A proline set within a helix marks this site, its ring offering a small nonpolar surface among alanines, a methionine and glutamates. The target is a DUF4259 domain-containing protein from a Myxococcales bacterium, and the binder is a nanobody. All structures and binding effects here come from computation, not experiment.

Target sequence: MGVWGSGNLDSDGALDAVAERSGELIERIWTALQTSTSWEADESEHDELFVDLEWLLAADAGGCLSVWNMPPLAALEPVLAMWLEGWSAYYDGLAGPEFKAERRGVIDATFQRLRELSQRRDEQRAE

Starting nanobody: QVQLVESGGGLVQPGGSLRLSCAASGFTISSAIMGWYRQAPGKQRELVARFFNEDFTFYADSVKGRFTISGDNAKNTVYLQMNSLKPEDTAVYYCNALYLKSAGSRKADQYWGQGTQVTVSS

Predicted complex (target, then binder):
């Protein structure tokens, strides 16, 4: 049965589209996290990464995200650690360490929510 | 104690194939993200392929469909099968390992091999 309710996501076609779009967004984020090898004091080259992360997290909150294609948590953690090491070594905090610390807090919170998606992916694949 | 030893490089004609090997010691490859990078003269080192646990692979667009990364946990060895080689694939290829230093840590260690030269020339 391809449709089971009147909601916008209450069909097989809608859920297939959710899965496809989730996978495309996840792949873009995962690629960016792994290929960020150039670090500058100005982090504007990462603006698109953080926009994509906001979209991912908003889609999850709205029930519009499939986590199936998230990286496993065991793969995500070392990638985030290396990304944060690069960021911390090169970001200058817009001439102030207080702003750098505030920005780091936002990034840490964002990455923690990303870890939770990978945890859910791991749980789903274990079943 | 961690050591990555690459082998299998060499001279090959365009359209040919090579298989690179990376023998790892000091850690278990199944607990790490294993990868291959390459660096051509005058260029920055670029990621070619990465692999975690057979379920998650990544390939640079320039090698998709031609290169395959794989692992053999029993030999603790990672491979890069390179087919349909082109002159632009000429580079030193480096094995790379990325893993957490200890269980529960959010600190990662990264290790590099010494590299193996691949030359594609007619």
């Amino acid at each position: 049965m391809g449709v089971w309710g009147s909601g916008n996501l209450d069909s097989d076609g809608a859920l297939d589209a959710v899965a496809e779009r989730s996978g495309e967004l996840i792949e873009r984020i995962w690629t960016a996290l792994q290929t960020s090898t150039s670090w500058e004091a100005d982090e504007s080259e990462h603006d698109e990464l953080f926009v994509d992360l906001e979209w991912l997290l908003a889609a999850d909150a709205g029930g519009c995200l499939s986590v199936w294609n998230m990286p496993p948590l065991a793969a995500l953690e070392p990638v985030l650690a290396m990304w944060l090491e690069g960021w911390s070594a090169y970001y200058d905090g817009l001439a102030g360490p207080e702003f750098k610390a505030e920005r780091r807090g936002v990034i840490d919170a964002t990455f923690q929510r990303l870890r939770e998606l990978s945890q859910r992916r791991d749980e789903q694949r274990a079943e | 104690q961690v050591q990555l030893v690459e082998s299998g490089g060499g001279l090959v004609q365009p359209g040919g194939s090579l298989r690179l090997s990376c023998a790892a010691s000091g850690f278990t490859i199944s607990s790490a993200i294993m990868g291959w990078y390459r660096q051509a003269p005058g260029k920055q080192r670029e990621l070619v392929a990465r692999f975690f646990n057979e379920d998650f692979t990544f390939y640079a667009d320039s090698v998709k469909g031609r290169f395959t990364i794989s692992g053999d946990n029993a030999k603790n060895t990672v491979y890069l099968q390179m087919n349909s080689l082109k002159p632009e694939d000429t580079a030193v290829y480096y094995c790379n390992a990325l893993y957490l230093k200890s269980a529960g840590s959010r600190k990662a260690d990264q290790y590099w091999g010494q590299g193996t030269q691949v030359t594609v020339s007619s």

Numbering runs sequentially along each chain, not by an antibody scheme. At the start, the nanobody's Ile33 (CDR1) and Leu98, Leu100 and Ala108 (CDR3) surround that proline, the target's Pro78. Substitutions are always in the nanobody, and each design is compared with its parent, the best design so far.

## Design 1: position 56

Changing phenylalanine 56 to alanine leaves predicted affinity about the same. The CDR2 ring lies against the target's Met70, Pro71, Pro72 and Arg121, whereas alanine makes no lasting contact. That packing seems to add little in this background, and the starting design remains the parent.

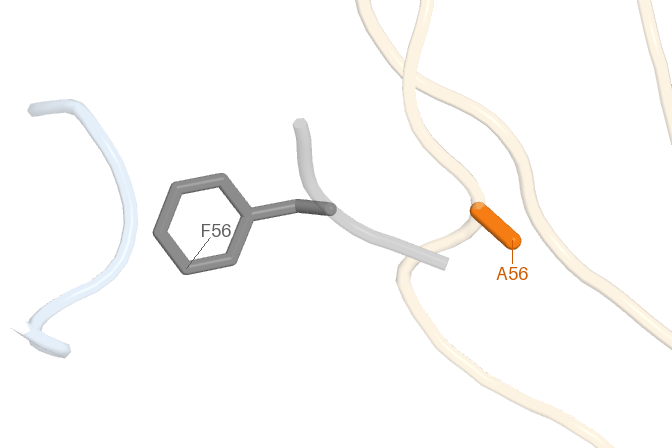
Phenylalanine 56 (old, gray) to alanine (new, orange), with the old binder laid onto the new pose and no target residue (otherwise blue) near enough to draw. Here and below, any dashes link polar atoms that lie close in one sampled model; the description keeps to bonds found in a majority of the models.

## Design 2: position 99

Tyrosine 99 to methionine, in CDR3, is expected to help. Tyrosine only grazes the target's Pro78 and methionine has no steady partner, so the contacts do not explain the gain. Met99 is carried forward.

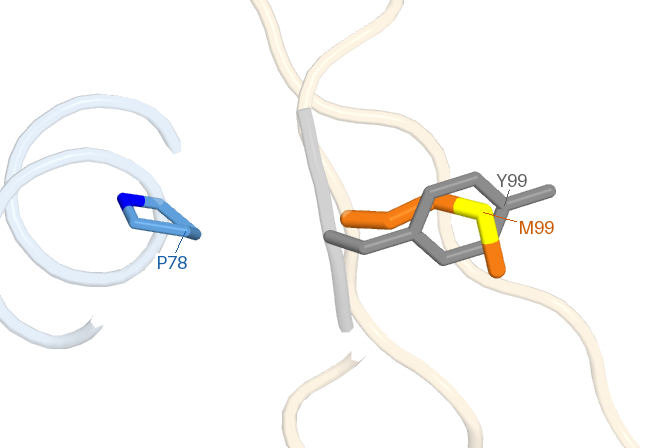
Tyrosine 99 to methionine, beside the target's Pro78.

## Design 3: positions 52, 98 and 106

Together, phenylalanine 52 to glutamate, leucine 98 to phenylalanine and arginine 106 to serine are computed to be strongly unfavorable. No reliable pose emerges. In the parent, Phe52 covers the target's Pro72, Ala74 and Ala75, Leu98 meets Pro78 and Met82, and Arg106 hydrogen-bonds to Gln112. A carboxylate would suit the first, nonpolar patch poorly, though any of the three could be responsible.

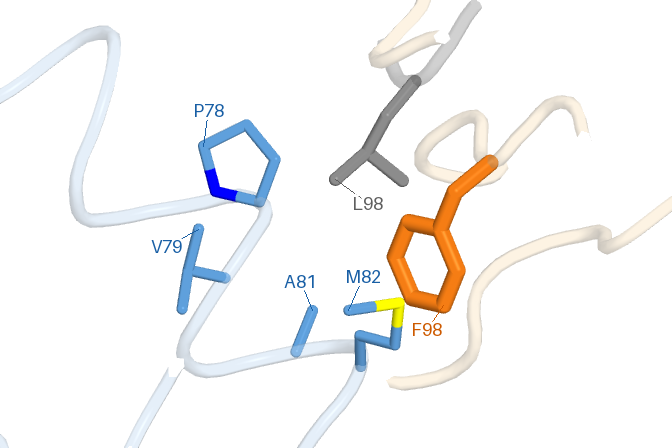
Leucine 98 to phenylalanine, with the target's Pro78, Val79, Ala81 and Met82.

## Design 4: positions 50 and 52

With arginine 50 to isoleucine and phenylalanine 52 to alanine, both in CDR2, predicted affinity is lower. Isoleucine rests against the target's Gln34 but cannot hydrogen-bond to it as arginine does. Alanine just brushes the target's Ala75, leaving Pro72 and Ala74 uncovered. Either loss could account for the drop, and the parent stands.

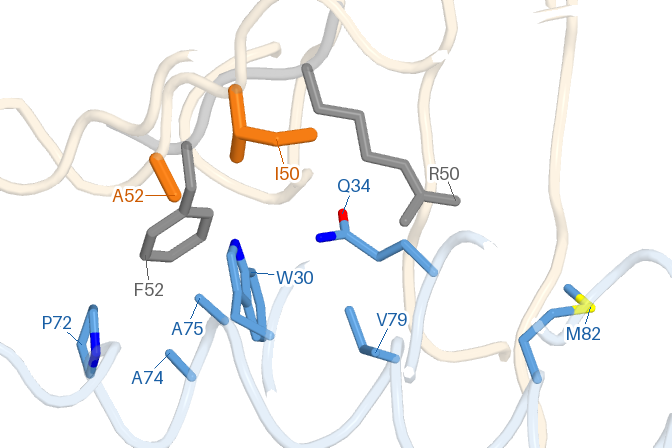
Arginine 50 to isoleucine and phenylalanine 52 to alanine, near the target's Gln34, Pro72, Ala74 and Ala75.

## Design 5: positions 33, 52 and 108

The predicted effect of isoleucine 33 to leucine, phenylalanine 52 to tryptophan and alanine 108 to leucine is strongly positive. Leu33 keeps the target's Ala75 and trades Pro78 for Trp30, while Trp52 covers the same patch as phenylalanine. Where Ala108 hardly reaches the target, leucine lies across Pro78, Met82 and Glu85. The nanobody's Arg106 also swaps its hydrogen bond to Gln112 for a salt bridge with the target's Glu77.

Filling the space at 108 is a plausible source of the gain, but no substitution is isolated. All three enter the new parent.

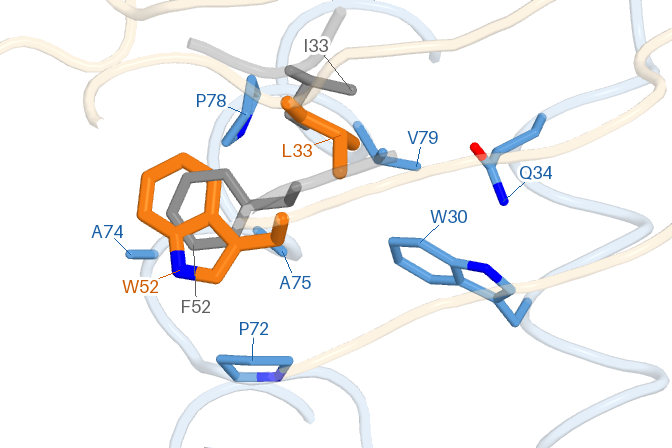
Isoleucine 33 to leucine and phenylalanine 52 to tryptophan, with the target's Trp30, Pro72, Ala74, Ala75 and Pro78.

## Design 6: positions 52, 99 and 106

Tryptophan 52 to phenylalanine, methionine 99 to leucine and arginine 106 to aspartate are computed to be roughly neutral. Phe52 holds the target's Ala74 and Ala75 but not Pro72, and Leu99 makes no steady contact. Aspartate gives up the salt bridge to the target's Glu77, yet also removes a positive charge from beside Arg115, so these effects may cancel. The parent is unchanged.

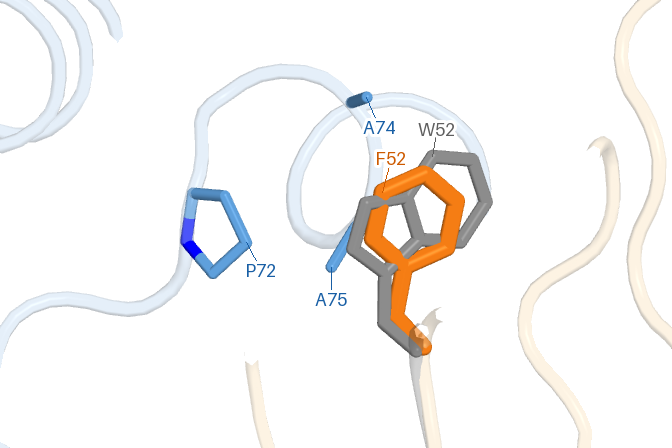
Tryptophan 52 to phenylalanine, over the target's Pro72, Ala74 and Ala75.

## Design 7: positions 33 and 100

Combining leucine 33 to valine with leucine 100 to phenylalanine is expected to hurt. The shorter Val33 touches the target's Ala75 and Pro78 but no longer Trp30. Phe100 retains the target's Glu77 and Pro78 and adds Ala81, while the nanobody's Arg106 comes away from Arg115. Touching more residues need not mean a better fit, and neither substitution is kept.

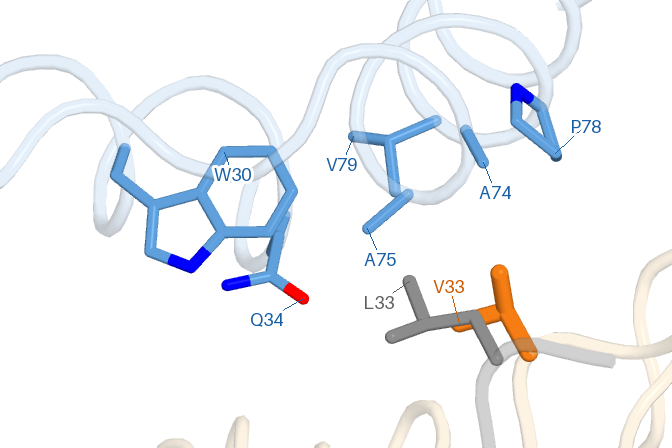
Leucine 33 to valine, near the target's Trp30, Ala75 and Pro78.

## Design 8: positions 33, 50 and 108

Predicted affinity is far lower with leucine 33 to valine, arginine 50 to tyrosine and leucine 108 to arginine. The complex cannot be placed with confidence. The set disturbs the parent's contacts with the target's Trp30 and Gln34, and puts a charge where Leu108 covers Pro78 and Met82. The target's Glu85 might pair with an arginine, but the surface is otherwise largely nonpolar.

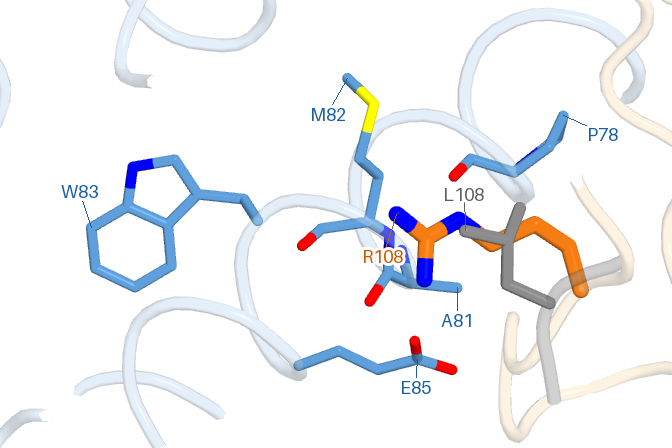
Leucine 108 to arginine, laid onto the parent's pose beside the target's Pro78, Met82 and Glu85.

## Design 9: positions 58 and 106

Phenylalanine 58 to leucine with arginine 106 to lysine has a strongly negative predicted effect. In CDR2, Phe58 spans the target's Glu27, Trp30 and Thr31; leucine meets only Thr31 and Gln34. Lysine loses the salt bridge to the target's Glu77 while staying near the like-charged Arg115. The nanobody's Leu33 also loses Trp30 and Ala75, suggesting that the disruption spreads.

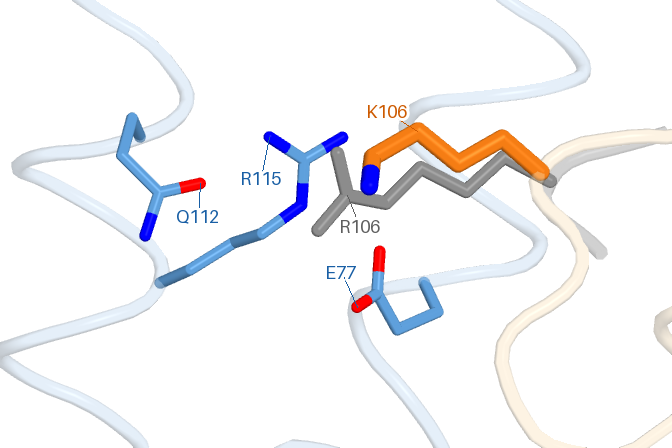
Arginine 106 to lysine, with the target's Glu77, Gln112 and Arg115.

## Design 10: positions 58 and 110

Phenylalanine 58 to arginine and glutamine 110 to leucine are expected to hurt greatly. There is no trustworthy pose to examine. The parent's Gln110, in CDR3, scarcely touches the target's Met82, so removing the ring that sits against Trp30 is the likelier cause.

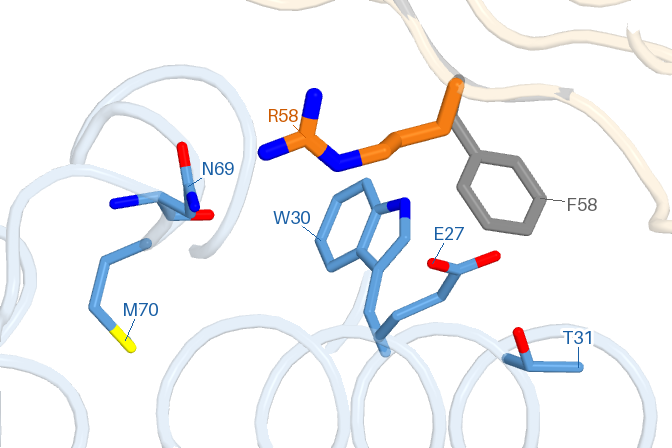
Phenylalanine 58 to arginine, laid onto the parent's pose near the target's Glu27, Trp30 and Thr31.

## Design 11: positions 52 and 107

For tryptophan 52 to leucine and lysine 107 to threonine, predicted affinity is higher. Leucine keeps the target's Pro72 and Ala74, and the nanobody's Phe56 takes over Ala75. The nanobody's Leu33 shifts from Trp30 to Pro78, and its Phe58 gains Gln34. Neither residue at 107, in CDR3, has a steady contact. A smaller side chain at 52 may let its neighbors settle, although Thr107 could contribute indirectly. Both are carried forward.

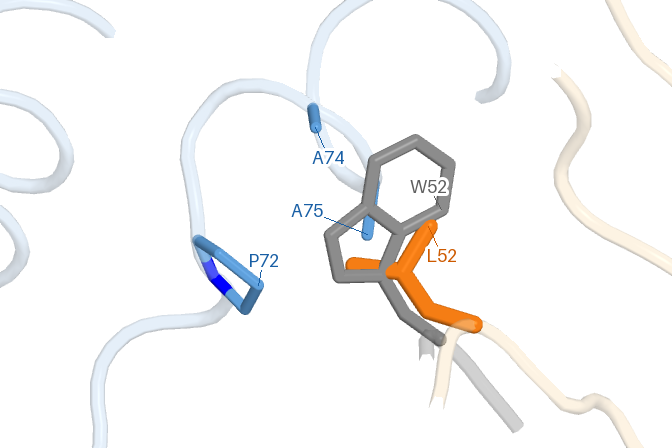
Tryptophan 52 to leucine, against the target's Pro72, Ala74 and Ala75.

## Design 12: position 56

On its own, phenylalanine 56 to methionine is computed to be unfavorable. Methionine retains the target's Trp30, Pro72 and Ala75 but loses Pro71. Since alanine is tolerated in design 1, the ring may matter only now that it lies against Trp30 and Ala75. Phe56 stays.

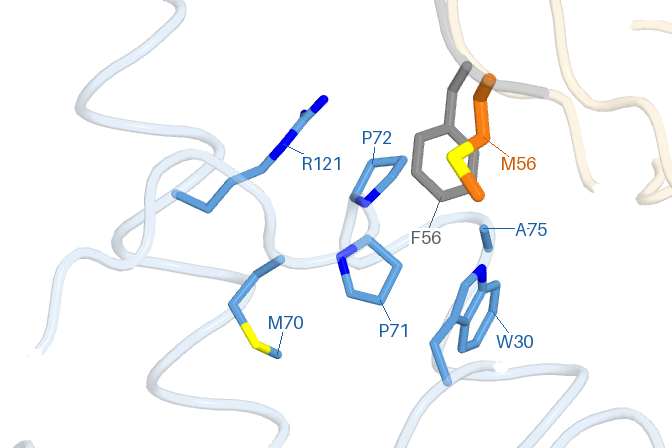
Phenylalanine 56 to methionine, with the target's Trp30, Pro71, Pro72 and Ala75.

## Design 13: positions 52, 99 and 100

The predicted effect is negative for leucine 52 to tryptophan, methionine 99 to glycine and leucine 100 to valine. Trp52 reclaims the target's Ala75 as the nanobody's Phe56 loses it. Val100 lets go of the target's Glu77 and Pro78, which Gly99 only skims. Glycine may also loosen CDR3.

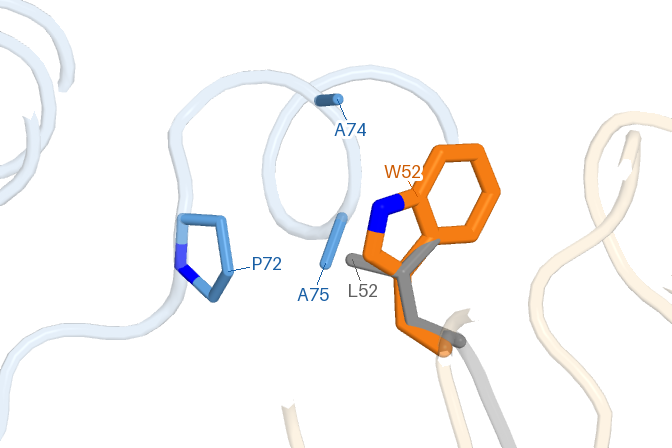
Leucine 52 to tryptophan, over the target's Pro72, Ala74 and Ala75.

## Design 14: positions 52 and 100

Leucine 52 to tryptophan and leucine 100 to valine, with Met99 retained, also lower predicted affinity. Glycine is therefore not needed for a loss. Val100 reaches the target's Glu77 and Pro78 here, but the nanobody's Phe56 again loses Ala75 and its Arg106 loses the hydrogen bond to Gln112. Crowding by tryptophan would fit design 11, though valine may share the blame.

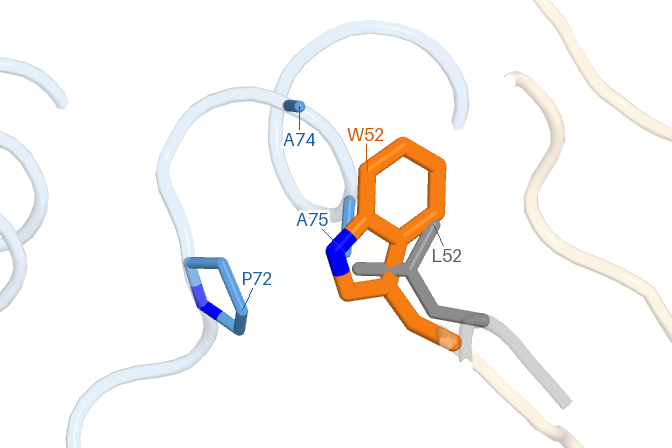
Leucine 52 to tryptophan, beside the target's Pro72, Ala74 and Ala75.

## Design 15: positions 58 and 106

Phenylalanine 58 to asparagine plus arginine 106 to tyrosine is expected to hurt. Asparagine hydrogen-bonds to the target's Trp30 and stays against it, but gives up Thr31 and Gln34. Tyrosine rests on the target's Arg115 without arginine's polar links to Glu77 and Gln112. The new hydrogen bond apparently cannot offset these losses.

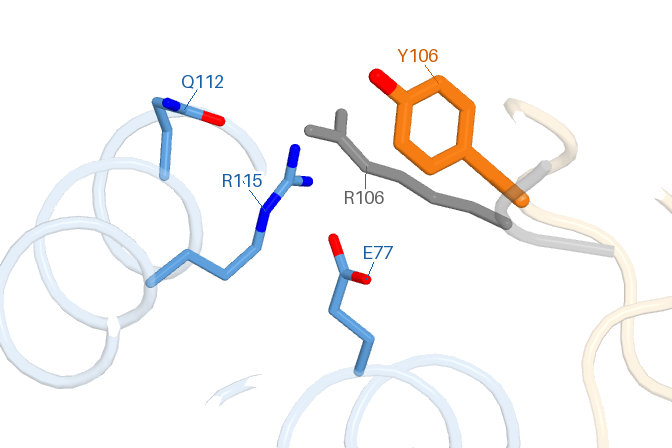
Arginine 106 to tyrosine, with the target's Glu77, Gln112 and Arg115.

## Design 16: positions 98, 106 and 108

Leucine 98 to valine, arginine 106 to tyrosine and leucine 108 to isoleucine are computed to be unfavorable. Val98 keeps the target's Pro78 and Met82. Tyr106 leaves arginine's partners for the target's Leu80, Ala81 and Leu84, while Ile108 holds Met82 and Glu85 but loses Pro78 and Ala81. Isoleucine's branch near the backbone may fit this helix less well.

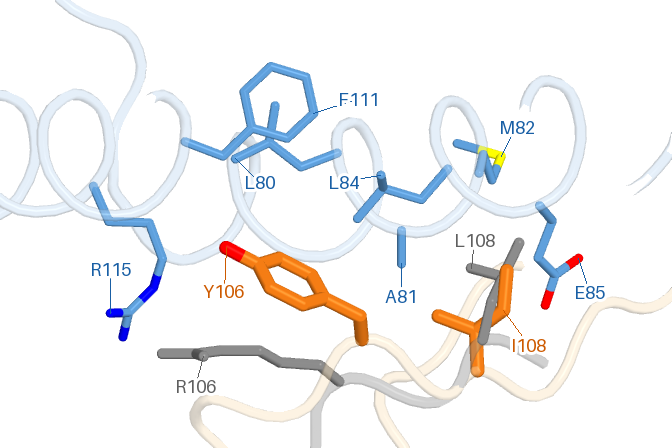
Arginine 106 to tyrosine and leucine 108 to isoleucine, near the target's Leu80, Ala81, Met82, Leu84 and Glu85.

## Design 17: positions 98, 106 and 108

With leucine 98 to tyrosine, arginine 106 to leucine and leucine 108 to isoleucine, predicted affinity falls sharply. Tyr98 keeps the target's Met82 but loses Pro78, and Ile108 now covers only Pro78 and Ala81. Leu106 spreads over the target's Glu77, Leu80, Ala81, Leu84 and Arg115, without a salt bridge. Extra nonpolar contact there does not seem to compensate, and the parent stands.

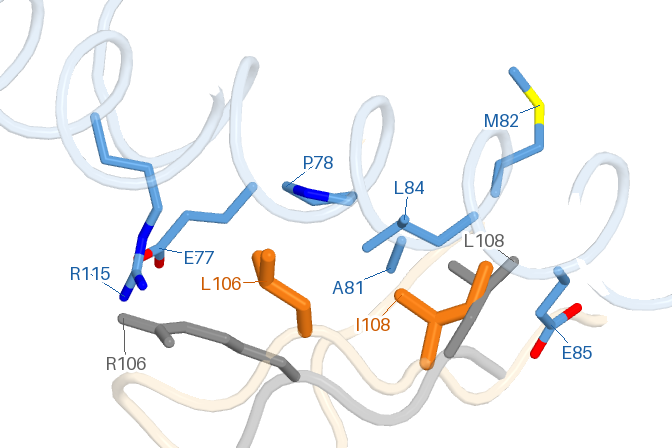
Arginine 106 to leucine and leucine 108 to isoleucine, with the target's Glu77, Pro78, Ala81, Leu84 and Arg115.

## Design 18: position 54

Glutamate 54 to aspartate, in CDR2, has essentially no predicted effect. Neither acid steadily contacts the target and the charge is conserved, with only neighboring contacts shuffling. Glu54 is retained.

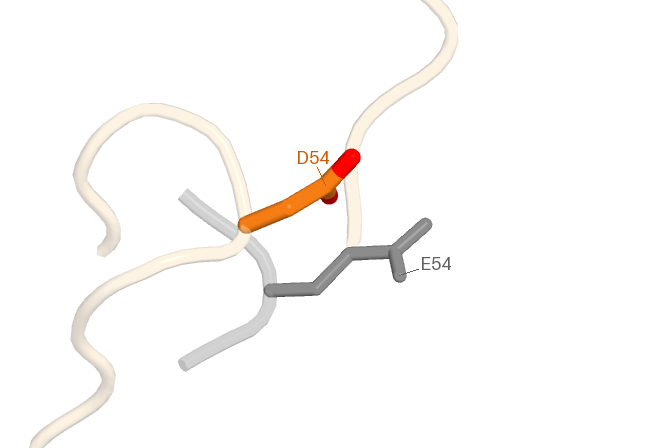
Glutamate 54 to aspartate, with no target residue near enough to draw.

## What the target wants

Design 11 is the best overall, with a confidently modelled interface and a predicted affinity far above the start. It carries Leu33, Leu52, Met99, Thr107 and Leu108.

Final nanobody: QVQLVESGGGLVQPGGSLRLSCAASGFTISSALMGWYRQAPGKQRELVARFLNEDFTFYADSVKGRFTISGDNAKNTVYLQMNSLKPEDTAVYYCNALMLKSAGSRTLDQYWGQGTQVTVSS

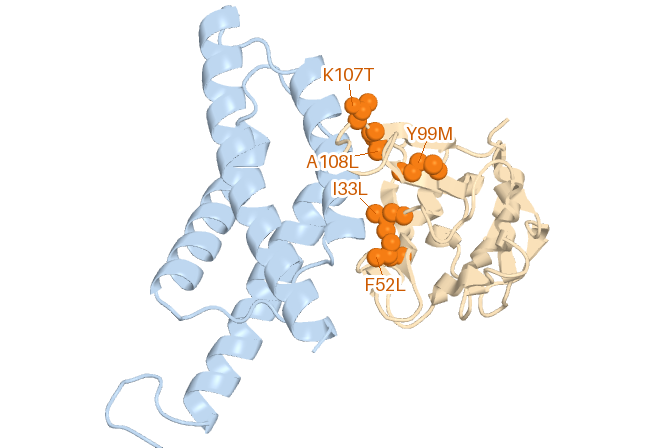
The final complex, with the target pale blue, the nanobody pale orange and side chains that differ from the start as orange spheres.

The predictions favor leucines at nanobody positions 33, 98, 100 and 108, enclosing the target's Pro78 and extending along its helix to Met82 and Glu85. They favor a medium nonpolar side chain at 52, over the target's Pro72 and Ala74, and phenylalanines at 56 and 58 against Trp30. Methionine is preferred to tyrosine at 99, for no reason the contacts reveal.

Polar contacts flank this core. The nanobody's Arg50 hydrogen-bonds to the target's Gln34, and its Arg106 engages Glu77 and Gln112, although a design with aspartate at 106 is tolerated. The framework's Gln44, Leu47 and Lys64 meet the target's Thr37, Thr35 and Glu27, respectively, but are never varied.

The predictions disfavor designs that put charge at 52, 58 or 108, remove the ring at 58, replace Arg50, or swap the core leucines for β-branched or aromatic residues. Most of this evidence comes from combined substitutions, so the overall pattern is firmer than the verdict on any single position.